Designing a minibinder against a Bacillota HTH merR-type domain-containing protein

Target sequence: MEPDIYALSKAGFSKEQIEKITRCDDKEIQIRMLRKCRYQLLDEIHGKQQSLDEIDYIICKMKEQK

Starting binder: SDEEIERLEKLLAIVARVMRSVSELIRQLRHLIEIFKAIGSEELEEEIKELEEVLEEARKRYRELYKIFRELAEEYSEALEREAEESQ

The predicted pose of the binder on its target:
């Protein structure tokens, strides 16, 4: 299995991460590196849910001032 | 009022910034899913399913933001019209 460098870049991996993943011959280590990226991406998505809550709050405050 | 207009401008900018961020995360997540599928390991099947569910949630969130943005843009246009009439 050889991960595509282009796909890794589009998934948000840094050049350093891509080099580590593509040079690694151990499938288990490659999967572990990909899971770390998965965790980071899910954490970012969770943070955007918090941004939605902030937007809802601001809209609610605007309606009270009317 | 000038305060209402400024608040709406700020909120539109915030929503637009979040929409751009969610769109980028959707793109990154799609590519991550394709990478996991390309590996073809059975041990990743449950993780792929979880990622696809998160992708659908992110798409729903984007649609919610789009609706909010359009509603705020309409309110902003109406506020500008009211301010112009009051300044006659």
């Amino acid at each position: 299995m050889e991960p595509d460098i282009y796909a890794l870049s589009k998934a948000g991996f840094s050049k350093e991460q891509i080099e580590k993943i593509t040079r690694c011959d151990d499938k288990e280590i490659q999967i572990r590196m990909l899971r770390k990226c998965r965790y980071q991406l899910l954490d970012e998505i969770h943070g955007k849910q918090q941004s939605l809550d902030e937007i809802d709050y601001i809209i609610c405050k605007m309606k009270e001032q009317k | 009022s000038d305060e209402e207009i400024e608040r709406l401008e700020k909120l539109l900018a915030i929503v637009a910034r979040v929409m751009r961020s969610v769109s980028e995360l959707i793109r990154q997540l799609r590519h991550l899913i394709e990478i996991f599928k390309a590996i073809g390991s059975e041990e990743l099947e449950e993780e792929i399913k979880e990622l696809e569910e998160v992708l659908e949630e992110a798409r729903k969130r984007y649609r919610e933001l789009y609706k909010i943005f359009r509603e705020l843009a309409e309110e902003y246009s109406e506020a500008l019209e009211r301010e112009a009439e009051e300044s006659q």

Every structure and every effect on binding described here is a computed prediction rather than a measurement.

1. Problem: Binder Glu43 grazes target Ile31 and Arg35, while binder Glu64 has no steady partner. Suppose someone swaps in Glu43Arg + Glu64Leu. Is that a predicted upgrade? Solution: No, a downgrade, and the mutant cannot be placed confidently on the target. Repulsion between the new arginine and target Arg35 is one possibility. The starting design remains the incumbent, the best so far.

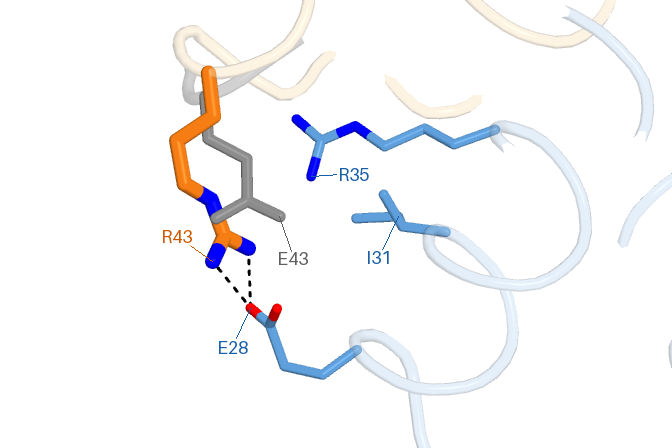
Glu43Arg near target Glu28, Ile31 and Arg35, with the old side chain gray, the new one orange and target residues blue. Each close-up shows one of several predicted models, with close polar atoms joined by dashes; a bond that most other predictions lack is treated as absent in the text.

2. Problem: Binder Gln28 rests against target Ala11, Gly12 and Leu41, and binder Phe36 against target Leu34 and Arg38. Would Gln28Arg + Phe36Tyr be predicted to bind less well than the incumbent? Solution: No, about as well, so neither edit stays. Arg28 forms a salt bridge with target Glu44, and Tyr36 hydrogen-bonds to target Leu34's backbone. Losing binder Glu4's bridge to target Lys66 may offset these gains.

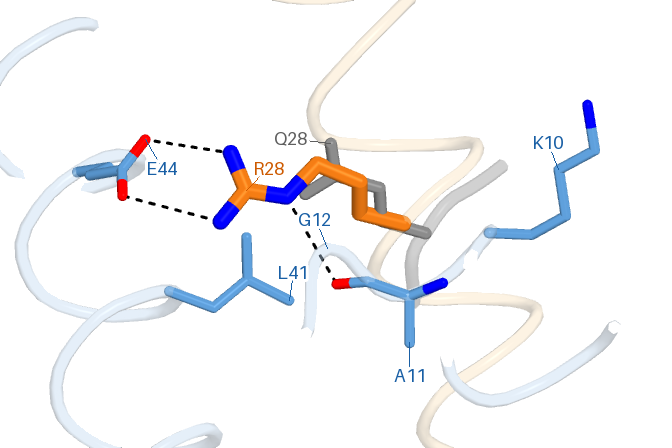
Gln28Arg with target Ala11, Leu41 and Glu44.

3. Problem: Arg61, on the binder's second helix, leans on target Leu52. Does Arg61Met enhance predicted binding? Solution: Yes, greatly, and this mutant becomes the incumbent. Met61 lies against target Lys48, Gln49 and Leu52. A flexible, nonpolar side chain probably suits their hydrocarbon surfaces, and it removes a positive charge near that lysine.

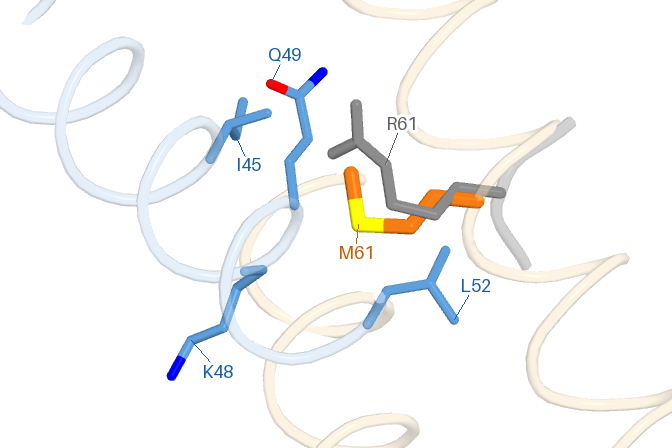
Arg61Met with target Lys48, Gln49 and Leu52.

4. Problem: Binder Glu4 and Leu8 only brush target Lys66 and Met62, respectively. Would you keep Glu4Lys + Leu8Tyr or drop it? Solution: Either way; predicted binding doesn't shift, and the incumbent stands. Tyr8 settles against target Met62, but Lys4 faces the like charge of target Lys66. The effects may cancel, or this edge may matter little.

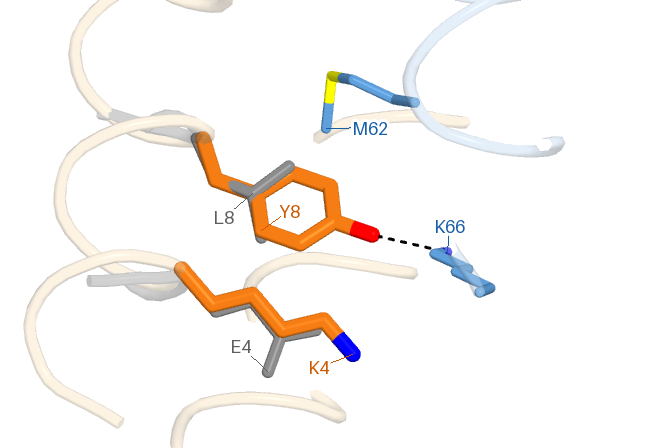
Leu8Tyr + Glu4Lys with target Met62 and Lys66.

5. Problem: Binder Leu32 nestles among target Phe13, Cys37, Arg38 and Leu41, and binder Ile68 meets target Ile55 and Ile59. Would Leu32Ala + Ile68Val be a predicted upgrade? Solution: No, a large downgrade. Ala32 scarcely reaches the target, and Val68 retains only target Ile59. Both edits shorten hydrophobic side chains, probably leaving gaps.

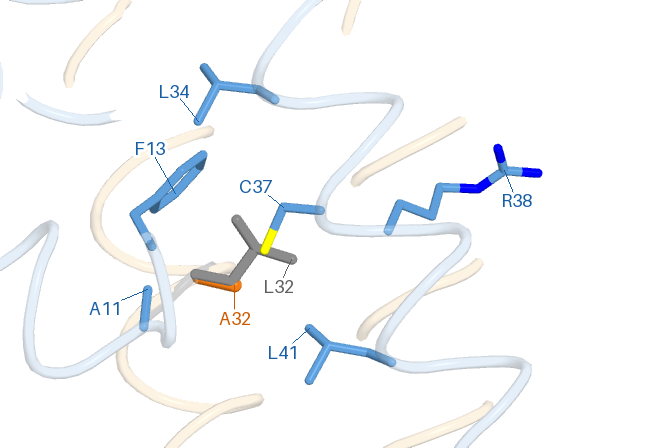
Leu32Ala with target Phe13, Cys37, Arg38 and Leu41.

6. Problem: Binder Glu43 skims target Ile31 and Arg35, and binder Glu64 now touches target Leu52. Would Glu43Arg + Glu64Lys be predicted to bind less well? Solution: Yes, far less well, with no reliable bound arrangement. The arginine shared with mutant 1 is a suspect, but both mutants also remove Glu64, so the cause is unresolved.

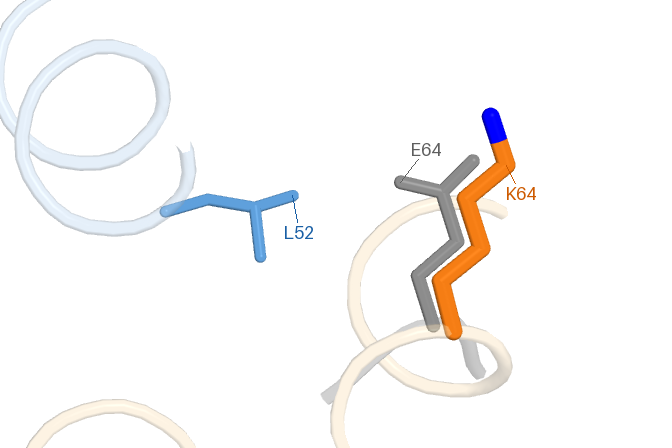
Glu64Lys near target Leu52, with the mutant laid onto the earlier design's pose.

7. Problem: Binder Ile39 lightly touches target Met1, Lys27, Ile31 and Leu34, while binder Glu47 forms a salt bridge with target Arg35. Does Ile39Met + Glu47Tyr enhance predicted binding? Solution: No, it reduces it. Met39 contacts target Lys27 and Leu34, and Tyr47 hydrogen-bonds to target Arg35. That neutral bond may be a poor substitute for the charge pair.

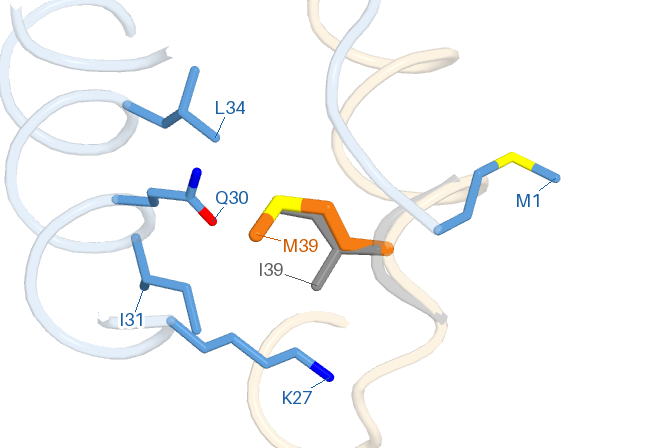
Ile39Met with target Lys27, Ile31 and Leu34.

8. Problem: Binder Phe36 lies against target Leu34 and Arg38. Would you keep Phe36Trp or drop it? Solution: Drop it; predicted binding suffers. Trp36 adds contact with target Arg35, but binder Ile35 loses target Pro3. The larger ring may nudge its neighbors out of place.

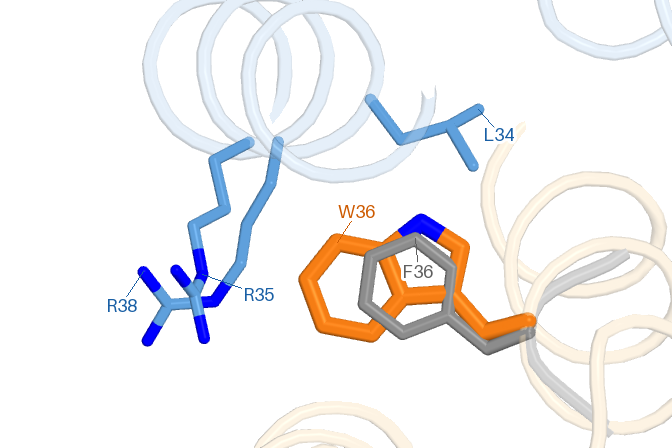
Phe36Trp with target Leu34, Arg35 and Arg38.

9. Problem: Binder Leu65 sits against target Leu52. Suppose it becomes Leu65Asn: is that a predicted upgrade? Solution: No, a downgrade. Asn65 still touches that leucine, but binder Val18, Val54 and Glu64 each lose a contact. A polar amide likely fits poorly against this greasy surface.

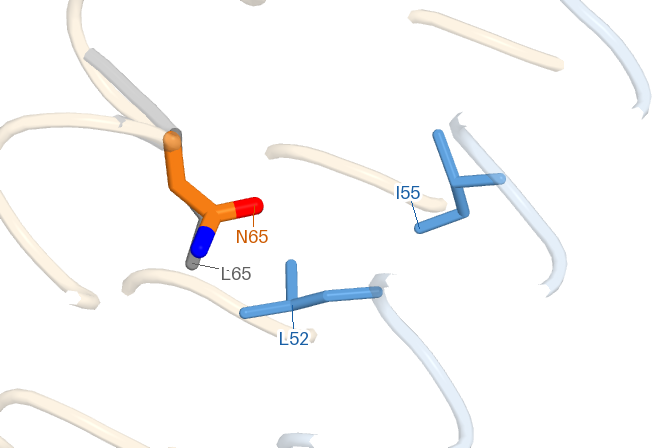
Leu65Asn with target Leu52 and Ile55.

10. Problem: Binder His31 rests on target Lys10 and Ala11, and binder Ile39 makes only glancing contacts. Would His31Gly + Ile39Met be predicted to bind less well? Solution: No, it should bind better, and it becomes the incumbent. Gly31 hardly meets the target, while Met39 fits against target Pro3, Ile31 and Leu34. Removing the histidine may make room while methionine extends the packing, but neither edit is tested alone.

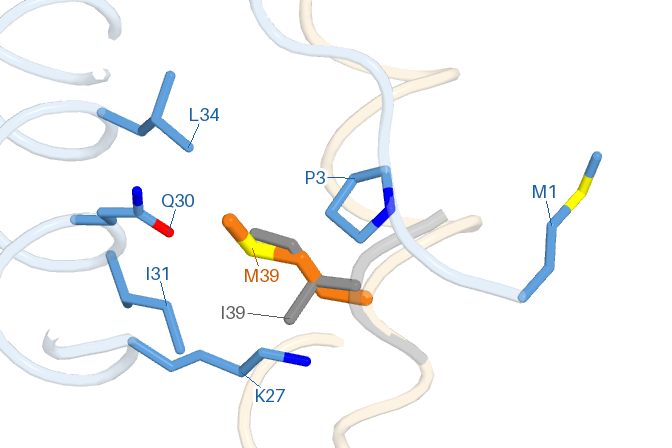
Ile39Met with target Pro3, Ile31 and Leu34.

11. Problem: Binder Phe36 now contacts target Leu34 and Arg35. Does Phe36Tyr enhance predicted binding? Solution: No, it is essentially unaltered, and the incumbent stays. The hydroxyl bonds to target Leu34's backbone, perhaps only repaying the cost of shedding its water.

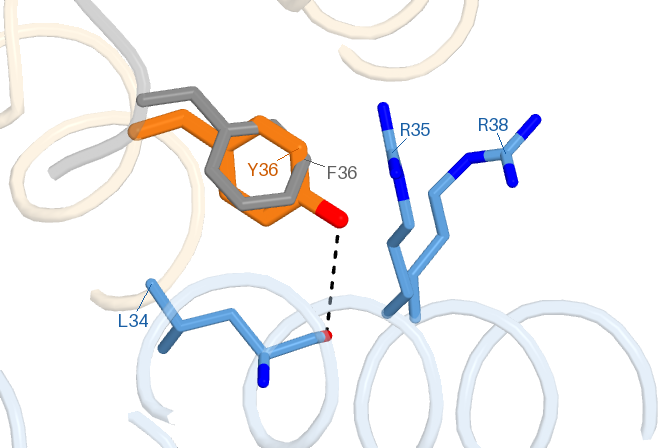
Phe36Tyr with target Leu34, Arg35 and Arg38.

12. Problem: Binder Gln28 shares a backbone hydrogen bond with target Ala11 and touches target Phe13 and Leu41; binder Leu51 meets target Arg38. Keep Gln28Glu + Leu51Phe or drop it? Solution: Drop it; predicted binding suffers. Phe51 reaches more of the target, but Glu28 loses the hydrogen bond and sits near target Glu44. Repulsion is plausible, as is crowding by the ring.

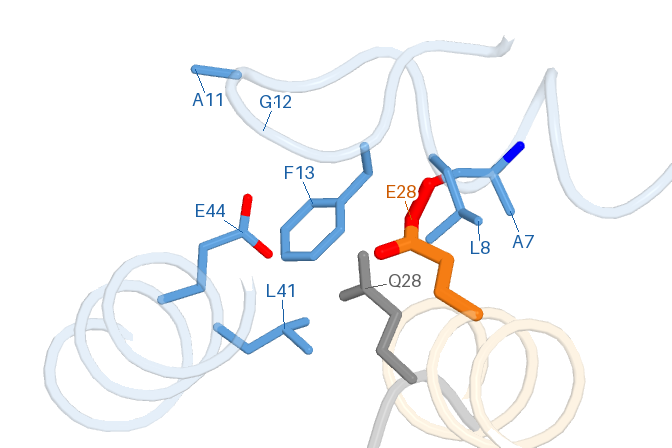
Gln28Glu with target Ala7, Leu8, Ala11 and Glu44.

13. Problem: Binder Ser21 touches target Lys48, and binder Glu47 pairs with target Arg35. Would swapping in Ser21Asp + Glu47Asp be a predicted upgrade? Solution: No, more of a wash, and it is set aside. Asp21 gains a salt bridge to the lysine, while Asp47 keeps the bridge to the arginine but loses its packing, possibly an even trade.

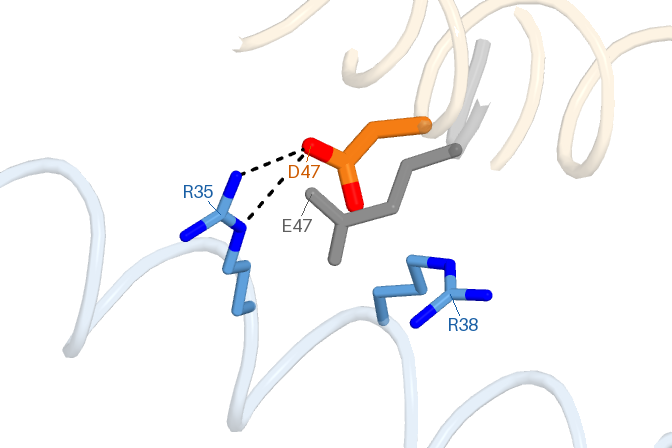
Glu47Asp with target Arg35 and Arg38.

14. Problem: Binder Leu25 lies among target Leu41, Glu44, Ile45 and Lys48, and binder Ile68 spans target Ile55 and Ile59. Would Leu25Gln + Ile68Leu be predicted to bind less well? Solution: Yes, less well. Gln25 keeps the same neighbors but brings a polar group into a partly hydrophobic site, and Leu68 loses target Ile55. Either could be responsible.

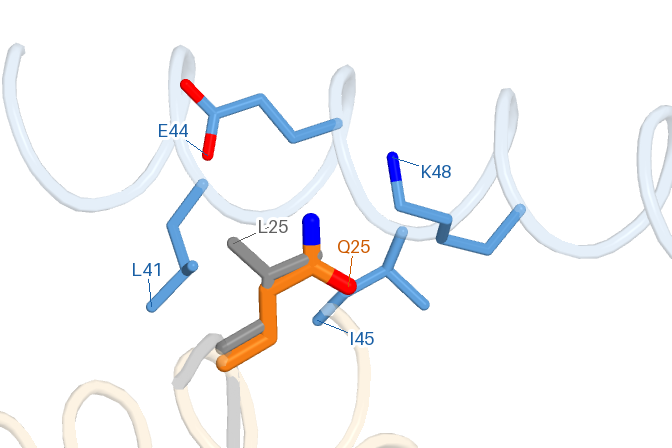
Leu25Gln with target Leu41, Glu44, Ile45 and Lys48.

15. Problem: Binder Val15 touches target Ile55, and binder Leu32 touches target Leu34 and Arg38. Does Val15Gly + Leu32Met enhance predicted binding? Solution: No, it reduces it sharply. Gly15 nearly loses its partner, and Met32 shifts to target Phe13 and Cys37. Glycine may both leave a hole and loosen the helix, though the methionine could share the blame.

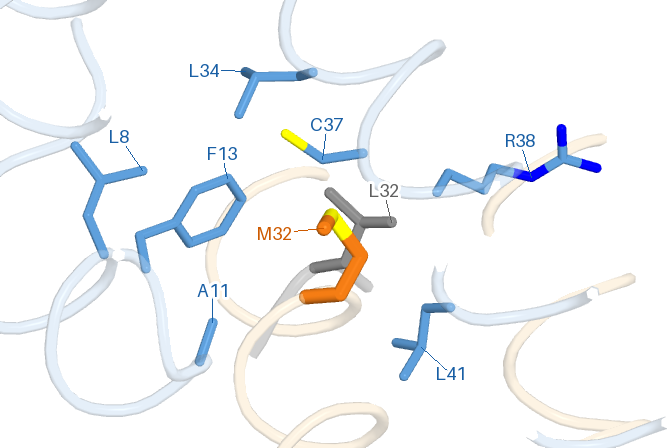
Leu32Met with target Phe13, Leu34, Cys37 and Arg38.

16. Problem: Binder Ile35 contacts target Pro3, Leu8 and Leu34; binder Glu43 bridges to target Arg35 but lies near target Glu28. Keep Ile35Trp + Glu43Asp or drop it? Solution: Either way; predicted binding holds level, so the incumbent remains. Trp35 also reaches target Ile18 and Ile21, while Asp43 has no stable contact. Extra packing may balance the lost bridge.

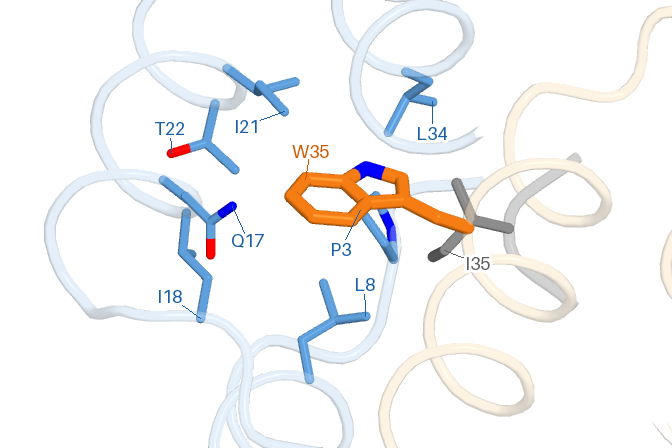
Ile35Trp with target Pro3, Leu8, Ile18, Ile21 and Leu34.

17. Problem: Binder Gln28 meets target Ala11, Phe13 and Leu41, and binder Phe36 meets target Leu34 and Arg35. Suppose Gln28Arg + Phe36Tyr goes into the present incumbent. Is that a predicted upgrade? Solution: Yes, an upgrade, and both edits stay. Arg28 hydrogen-bonds to target Ala11's backbone and pairs with target Glu44, while Tyr36 rests on target Leu34. Tyrosine alone is neutral in mutant 11, which points to the arginine. The same pair gains nothing in mutant 2, so the intervening edits seem to matter.

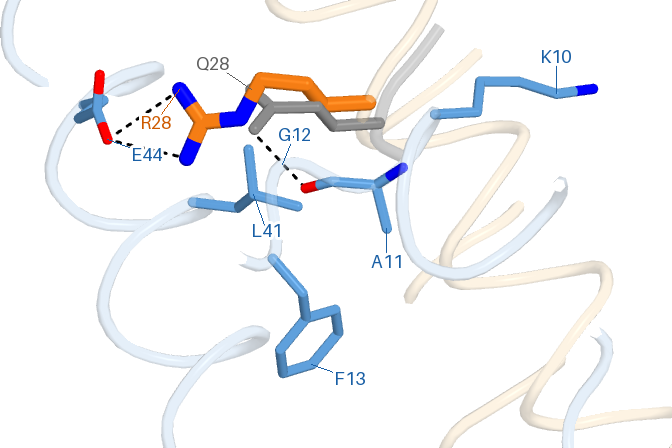
Gln28Arg with target Ala11, Leu41 and Glu44.

18. Problem: Binder Leu8 grazes target Met62, and binder Val15 rests on target Ile55. Would Leu8Tyr + Val15Thr be predicted to bind less well? Solution: No, about as well, and the incumbent holds. Tyr8 gains contact with the methionine as Thr15 eases away from the isoleucine. Threonine keeps valine's branched shape, which may be why it is tolerated.

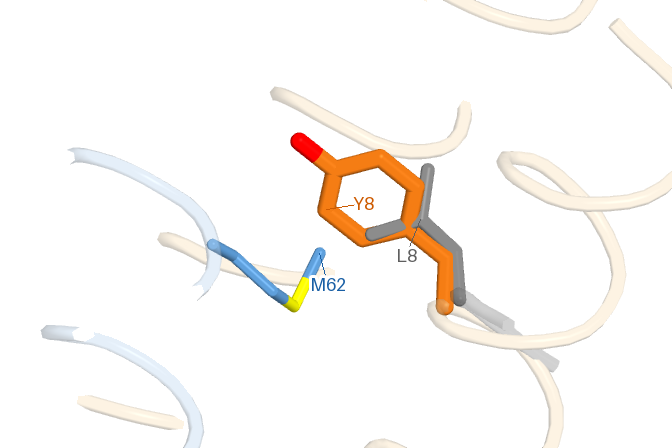
Leu8Tyr with target Met62.

19. Problem: Binder Ile14 touches target Ile55, and binder Arg27 touches target Lys10. Does Ile14Leu + Arg27Thr enhance predicted binding? Solution: No, it is about the same, and neither edit is adopted. Both new residues keep the old partners, suggesting some latitude at these positions.

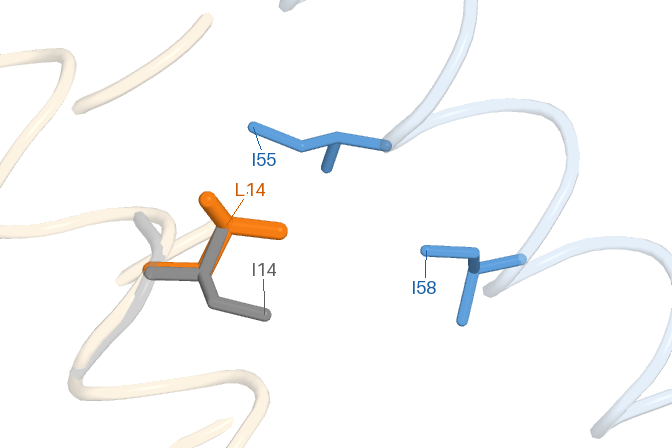
Ile14Leu with target Ile55 and Ile58.

The best design overall is mutant 17, carrying Gln28Arg + His31Gly + Phe36Tyr + Ile39Met + Arg61Met. It has a confidently modelled interface and is predicted to bind far better than the start.

Final binder: SDEEIERLEKLLAIVARVMRSVSELIRRLRGLIEIYKAMGSEELEEEIKELEEVLEEARKMYRELYKIFRELAEEYSEALEREAEESQ

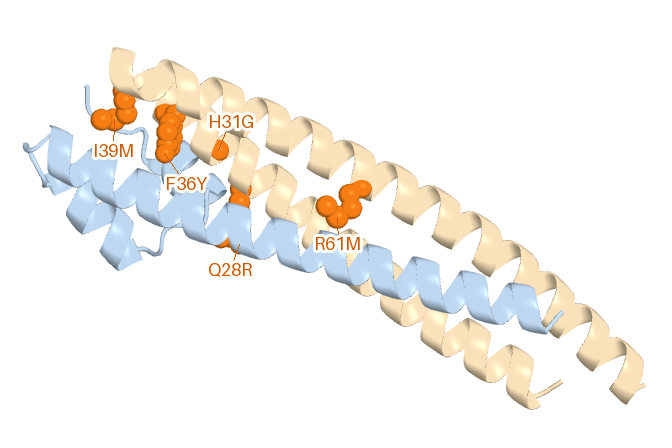
The whole final complex, with the target pale blue, the binder pale orange and side chains that differ from the start as orange spheres.

What does this target want? The predictions favor hydrophobic coverage of its helical face, from target Leu34 and Leu41 through Ile45, Leu52, Ile55 and Ile59. The clearest gain is methionine at binder 61, beside target Lys48 and Leu52. Binder Leu65 should stay nonpolar, and paired edits suggest preserving binder Leu25, Leu32, Ile68 and a branched side chain at 15. Binder Gly31 and Met39 are favored together, and position 36 accepts phenylalanine or tyrosine.

Around that core, the predictions favor matched charges: binder Arg28 opposite target Glu44, and acidic residues at binder 43 and 47 near target Arg35. They disfavor tryptophan at binder 36 and asparagine at 65. On the less certain evidence of paired edits, they also disfavor shrinking the hydrophobic anchors, glutamate at binder 28 and arginine at 43.